# Side-chain chemistry at a minibinder interface with an Erwinia PilS domain

The site on this target, the type 4 secretion system PilS N-terminal domain-containing protein from an unclassified Erwinia, poses a problem of mixed chemistry. A largely nonpolar helix lies alongside loops and strands where prolines and small hydrophobic residues mingle with charged groups and backbone carbonyls. A binder must cover the nonpolar surface without leaving polar atoms stripped of water and unpaired.

Target sequence: MVLALSAVVIAGVVAYYQSASTNEKAEQTTAMVVSLISAVHSLYASQTNYDGMNEDTIAKSGMLPAQYVAPNPTDPKKMIIVTPNGDQVWSLPGAQGSGDEKKPGQTVWQLTYTIPYDLCPALARLNLGDSFVNLGIVEANSGGDPDHFYTKALSVSEAVSACSKAAGGDKGKVKLKYTLR

The starting design is a minibinder of 68 residues that meets the site with two helices.

Starting sequence: SREKRIKRLANEIIAYQAKIKLFTKWIKELKEAGGEEYEETIEFSEKALEELKKKLEKLEKELAEVLQ

Modelled complex:
Amino acid sequence: MVLALSAVVIAGVVAYYQSASTNEKAEQTTAMVVSLISAVHSLYASQTNYDGMNEDTIAKSGMLPAQYVAPNPTDPKKMIIVTPNGDQVWSLPGAQGSGDEKKPGQTVWQLTYTIPYDLCPALARLNLGDSFVNLGIVEANSGGDPDHFYTKALSVSEAVSACSKAAGGDKGKVKLKYTLR
Amino acid sequence: SREKRIKRLANEIIAYQAKIKLFTKWIKELKEAGGEEYEETIEFSEKALEELKKKLEKLEKELAEVLQ
């Protein structure tokens, strides 16, 4: 009986909060980023480099909470990492823009993820502490690197400007391209 | 605050419900596609689904406690 009453109240409260705001989506995405960095550092703690890193390995490791994994839509023998918004995450050895992803011995790694434009300033300013090396921000469908990689935490004006430039006039999705230790 | 905690729990519950629905549908589709090539992904996905269900149950209990 108590569980049945709780279920009805839970359903009512959930229905009341059905629409997640931009702030809640940004907080959920922040939790994903923190979880992923923690999982990578735990998985690779005994290695001197990130050799062999890829999304499938991380997703199948058991170190990443299940809400952030999904089947690869183009190769269902593999898993991918996704944001809470359902957008894809990439994780590879080496520095962004280096072209060294397949070169052994990389001591930094790439974290790239796609988000709606309205989340970009909050995520671009996220404090990643000593893990942070640099950040680039590009349009989501861009195959290339940005004009600039930020090597320090972005100011509010820098984040707004970089996100706006990347999203363009239609205010679409952007990619955040991190190099992390 | 109690209100912020209720809102956070509600939003987490919504997210887990959506993910459970997606994984349930996805596992069904892979099983219908058949073949040994999907067996590992199906097994992993079923383990992930059980983890999601356990976490949803925990979140629902936490929300019920806060509402008391």

All structures here are predicted, and every outcome is computed from them rather than measured. Each mutant is built on the running best, initially the starting design, and compared with it.

## 1. Y16F/E60K

The binder mutations Y16F/E60K are together expected to help, and the mutant becomes the running best. In helix 1, Y16 touches and hydrogen-bonds to target loop residue Q67; phenylalanine keeps only the packing, while binder K55 gains a hydrogen bond to Q67. Position 60, in helix 2, rests against target I10 with either charge. Binder A10 also gains target V14, and binder N11 shifts its packing from target E24 to A20. This comparison cannot apportion the credit.

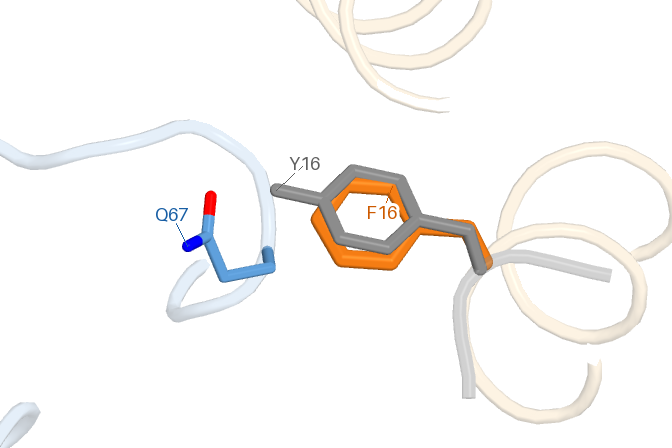
Binder Y16F beside target Q67, with the old side chain gray, the new one orange and the target blue, as in the other close-ups. The close-ups each come from a single predicted structure, whose polar contacts are dashed; some don't hold up in repeat predictions, and the text doesn't count them.

## 2. E51D

Shortening the helix 2 glutamate with E51D is expected to hurt. Glutamate lies against target A66 and hydrogen-bonds to its backbone, whereas aspartate hardly reaches it. The charge is the same, so the missing methylene probably puts the bond out of range. E51 stays.

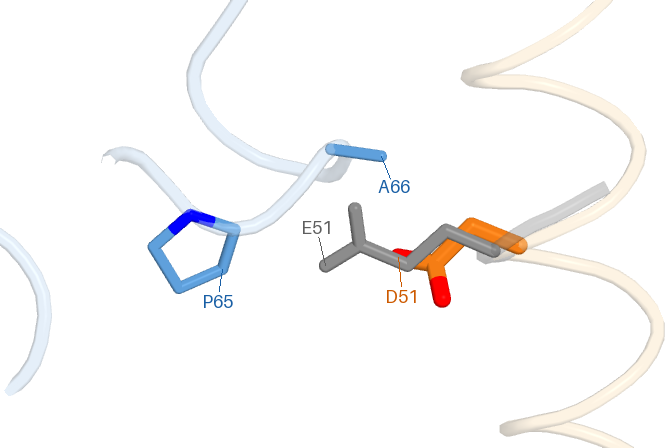
Binder E51D with target P65 and A66.

## 3. K7P

K7P is expected to make little difference. The lysine, early in helix 1, touches target Y17 and E24; proline retains only Y17. The E24 contact appears dispensable, and proline's usual strain on a helix brings no evident penalty. The running best keeps lysine.

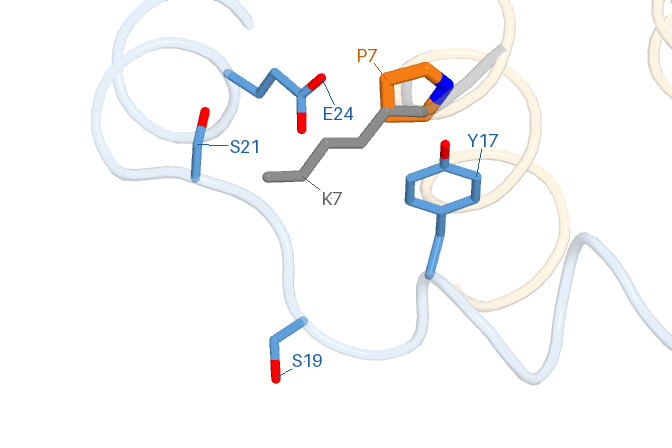
Binder K7P with target Y17, S19, S21 and E24.

## 4. A15M

A15M is expected to help and is carried forward. Alanine at this helix 1 position has no consistent target contact, but methionine extends to target Q67 and P84. Its flexible, nonpolar chain plausibly covers unused loop surface, outweighing the loss of a hydrogen bond between binder N11 and target E24.

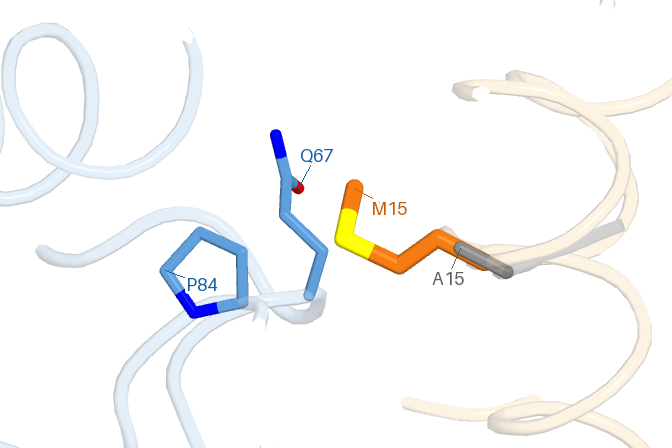
Binder A15M with target Q67 and P84.

## 5. F16Y

Restoring tyrosine with F16Y is expected to hurt greatly. The ring still touches target Q67 and regains its hydrogen bond, and binder W26 picks up target M79. However, binder K55 loses its bond to Q67, and binder E51 its bond to the target A66 backbone. The hydroxyl seems to disturb a better arrangement around this loop. F16 stays, now supported independently of E60K.

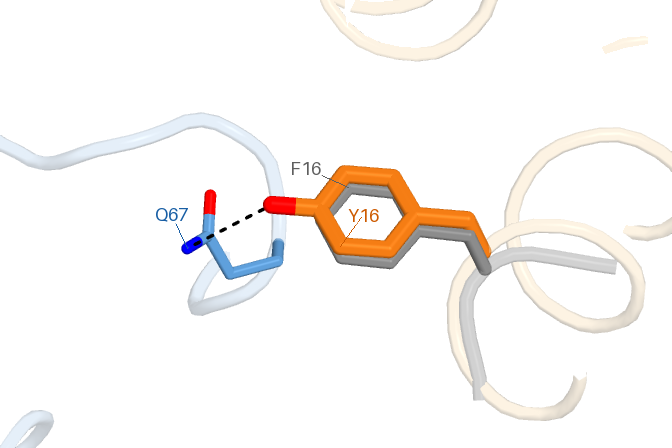
Binder F16Y with target Q67.

## 6. M15L

With M15L, the expected effect is neutral. Leucine gives up methionine's contact with target Q67 but keeps target P84, suggesting that nonpolar cover of the proline is what matters. Methionine is retained.

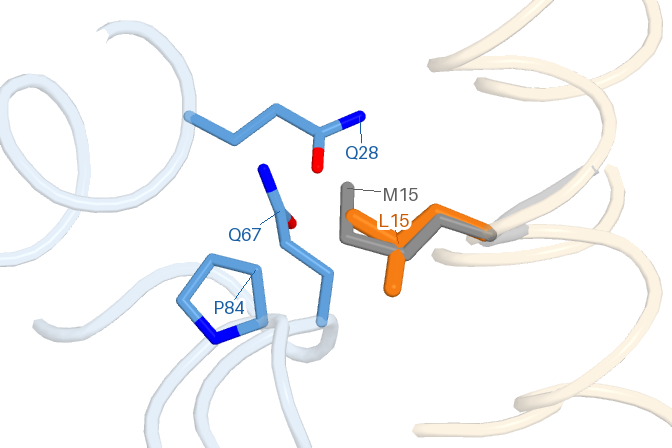
Binder M15L with target Q28, Q67 and P84.

## 7. M15H

At the same position, M15H is expected to hurt, so methionine again remains. Histidine, like leucine, loses target Q67 and keeps P84, so the contacts alone do not explain the difference. A flat, polar imidazole may suit the proline's surface less well than an aliphatic chain.

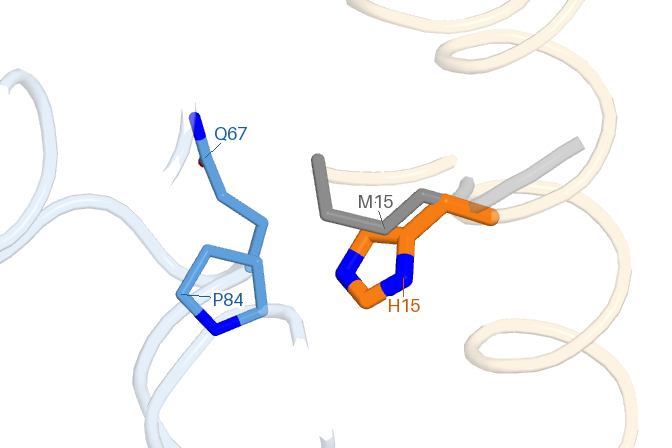
Binder M15H with target Q67 and P84.

## 8. E51F

E51F is expected to hurt severely and is set aside. The mutant cannot be placed reliably on the target, so its contacts are unknown. Phenylalanine cannot reproduce glutamate's hydrogen bond to the target A66 backbone, and its bulk may crowd the loop. As with aspartate, the result points to a need for both reach and a polar tip.

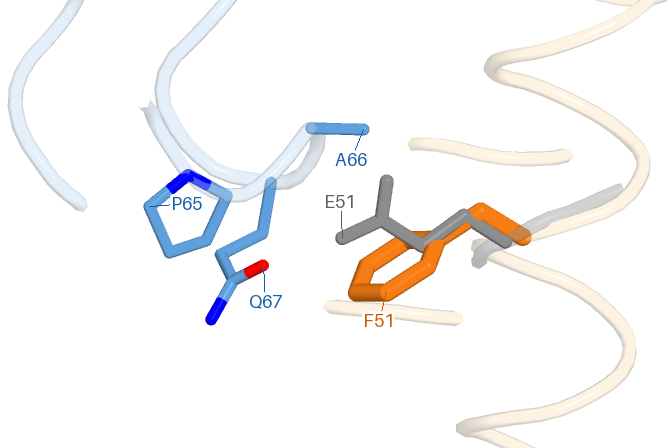
Binder E51F with target P65, A66 and Q67.

## 9. F44M

The helix 2 mutation F44M is expected to leave matters much as they are. Both side chains lie against target K60, presumably along its hydrocarbon stem, so an aromatic ring seems unnecessary for this contact. F44 remains.

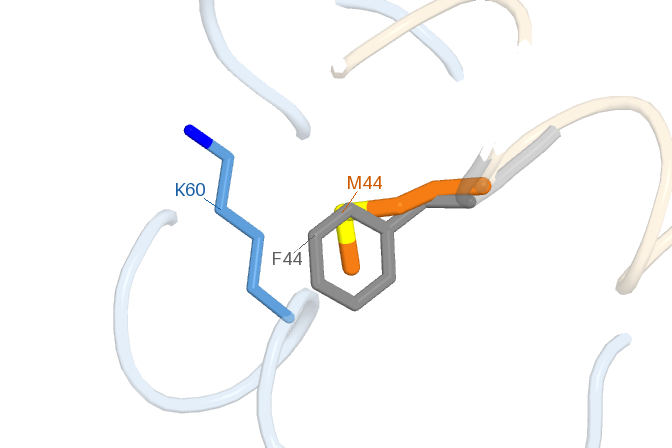
Binder F44M with target K60.

## 10. W26H

W26H is expected to help greatly, giving a new running best. Tryptophan in helix 1 rests on target P71. Histidine keeps that contact, adds target P76 and hydrogen-bonds to the P76 backbone. The smaller ring probably fits between the prolines with a nitrogen suitably placed for bonding.

The surrounding interface also shifts. Binder L22 gains target A70 and binder F44 gains target A59, while binder F23 leaves target A70 and P71. The salt bridge from binder E40 to target K60 disappears, so it is apparently not essential.

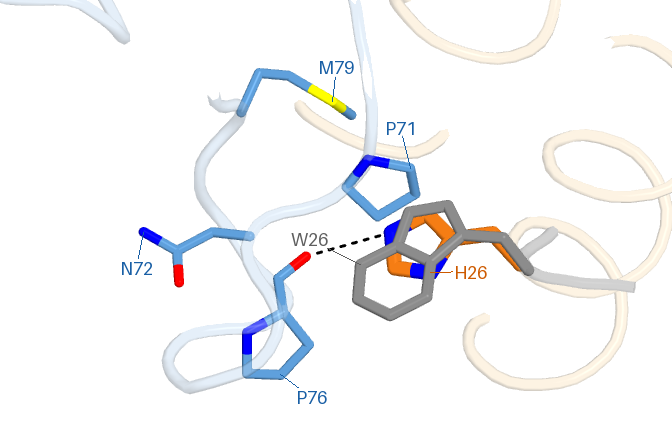
Binder W26H with target P71, N72, P76 and M79.

## 11. L22M

No appreciable change is expected from L22M. Either residue at this helix 1 position covers target A70 and P71, as befits nonpolar side chains of similar size. Leucine is kept.

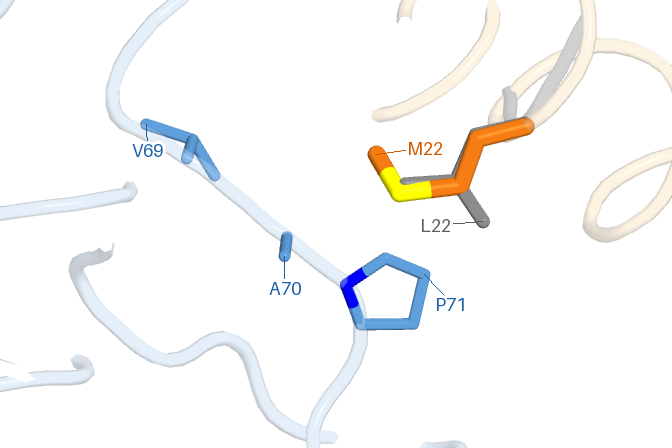
Binder L22M with target V69, A70 and P71.

## 12. K54R

K54R is expected neither to help nor to hurt, and is not adopted. This helix 2 position has no lasting target contact with either basic residue. Binder F23 regains target P71, without evident benefit.

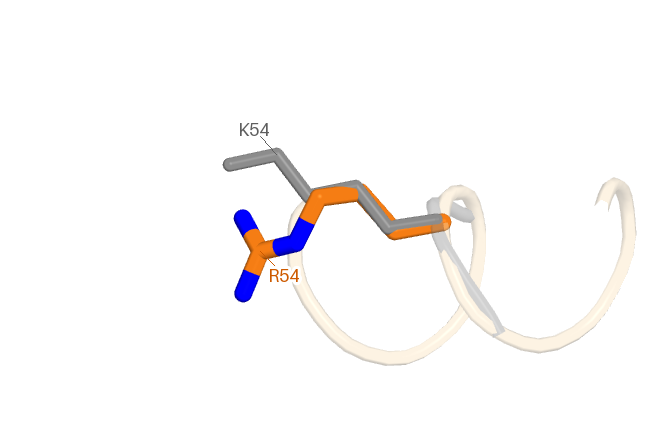
Binder K54R, with no target residue near enough to be drawn.

## 13. E12Q

Removing a helix 1 charge with E12Q is expected to matter little. Glutamate and glutamine both merely graze target Q28, probably leaving the position mostly in water. Binder F23 again picks up target P71, and the running best stands.

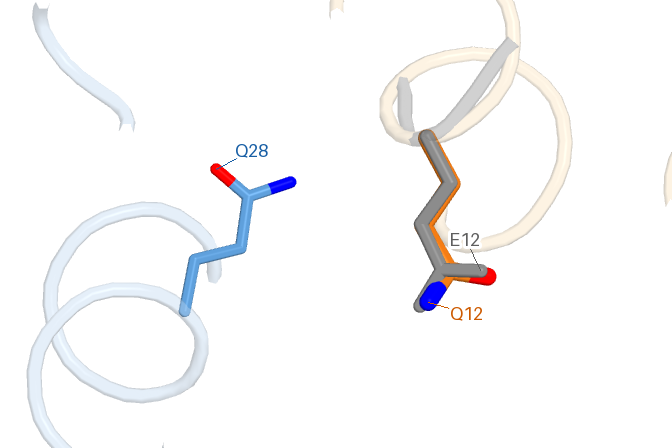
Binder E12Q with target Q28.

## 14. K4G

The expected outcome of K4G is essentially unchanged. Near the start of helix 1, lysine forms a salt bridge with target E27, while glycine only brushes target E24; binder F23 once more gains target P71. An exposed ion pair competes with water, which may explain why its loss costs so little. K4 stays.

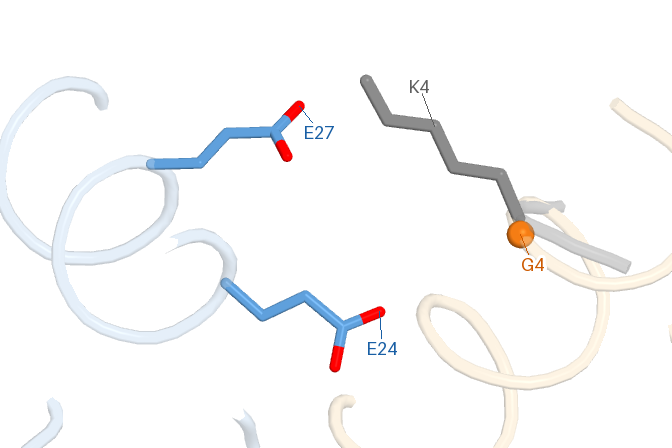
Binder K4G with target E24 and E27.

## 15. L52F/L67Y

Together, the helix 2 mutations L52F/L67Y are expected to hurt, and neither is kept. The aromatics reach the same partners as the leucines: target A66 and Q67 from position 52, and target V13 from position 67.

Elsewhere, binder M15 loses target P84, binder L22 loses target A70, and binder F23 trades target M79 for A70. New bonds from binder E40 and T41 to target K60 do not compensate. Added bulk may displace the binder, though either mutation could be responsible.

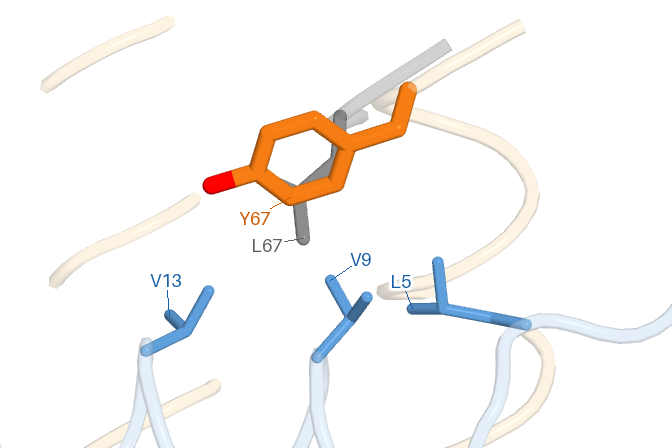
Binder L67Y with target L5, V9 and V13.

## 16. F44D/E51M

F44D/E51M is expected to hurt badly and is discarded. In the running best, binder F44 nestles among target A59, K60, V69 and M79, and binder E51 bonds to the target A66 backbone. The mutant has no dependable predicted placement. Aspartate would bring charge to a largely nonpolar patch, and methionine would remove the carboxylate, but their effects cannot be separated.

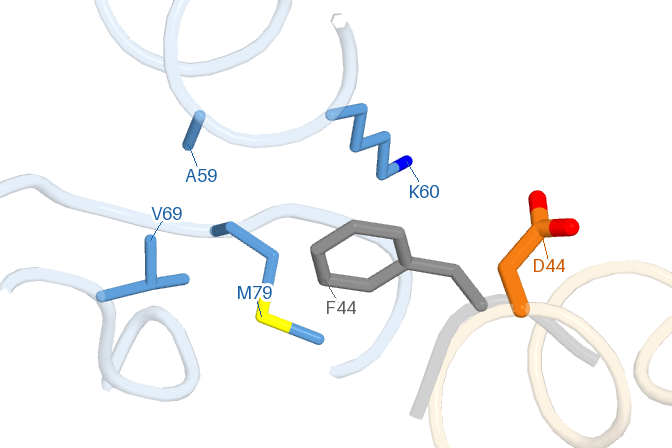
Binder F44D, laid onto the earlier design's pose, with target A59, K60, V69 and M79.

## 17. F23Y/L30A

The helix 1 pair F23Y/L30A is expected to hurt considerably and is not retained. Tyrosine keeps phenylalanine's contacts with target V69 and M79 and adds a hydrogen bond to the V69 backbone. Alanine loses leucine's marginal contact with target P76.

Meanwhile, binder H26 loses its bond to the target P76 backbone, binder L22 leaves target A70, and binder K7 leaves target E24. Disturbance of the histidine is a plausible cause, whether it comes from the added hydroxyl, the shortened side chain or both.

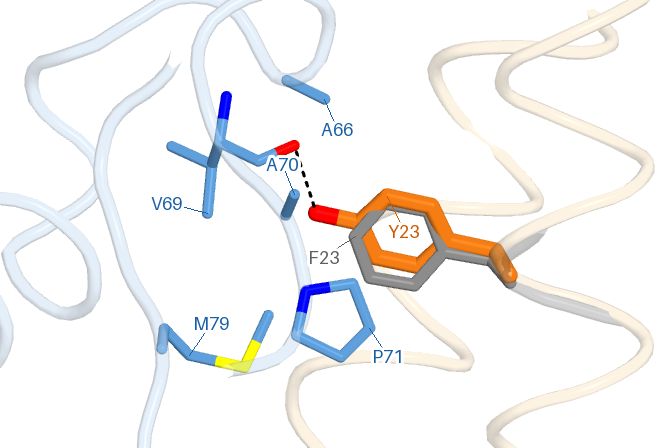
Binder F23Y with target A66, V69, A70, P71 and M79.

## What the predictions favor

The best design overall is mutant 10, carrying A15M/Y16F/W26H/E60K. Its interface is confidently modelled, and it is predicted to bind far better than the starting design.

Final sequence: SREKRIKRLANEIIMFQAKIKLFTKHIKELKEAGGEEYEETIEFSEKALEELKKKLEKLKKELAEVLQ

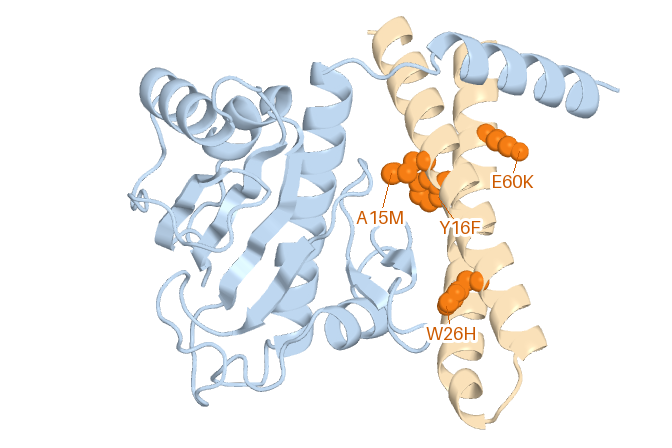
The final complex, with the target pale blue, the binder pale orange and side chains that differ from the start as orange spheres.

The clearest preferences concern the target's loops. Around target A66, Q67 and P84, the predictions favor methionine or leucine at binder position 15, phenylalanine over tyrosine at 16, and glutamate at 51 to reach the backbone. Beside target P71 and P76, they favor histidine at binder position 26, a compact ring that both packs and hydrogen-bonds.

Nonpolar residues carry much of the remaining modelled interface. Binder L22, F23 and F44 cover the patch around target V69, A70 and M79, with methionine tolerated at 22 and, before W26H, at 44. Binder A10, I13, I14, L63 and L67 line the target helix from I10 to Y17, though none is tested alone. Binder positions 4, 7, 12 and 54 appear permissive, and E60K has no demonstrated benefit of its own.

The predictions disfavor histidine at binder position 15 and a shorter or aromatic residue at 51. Paired mutations add less certain warnings against charge at 44, aromatics at 52 and 67, and tyrosine at 23 with alanine at 30. Above all, this target appears to reward a new hydrogen bond only when the interactions around the A66 and P76 loops are preserved.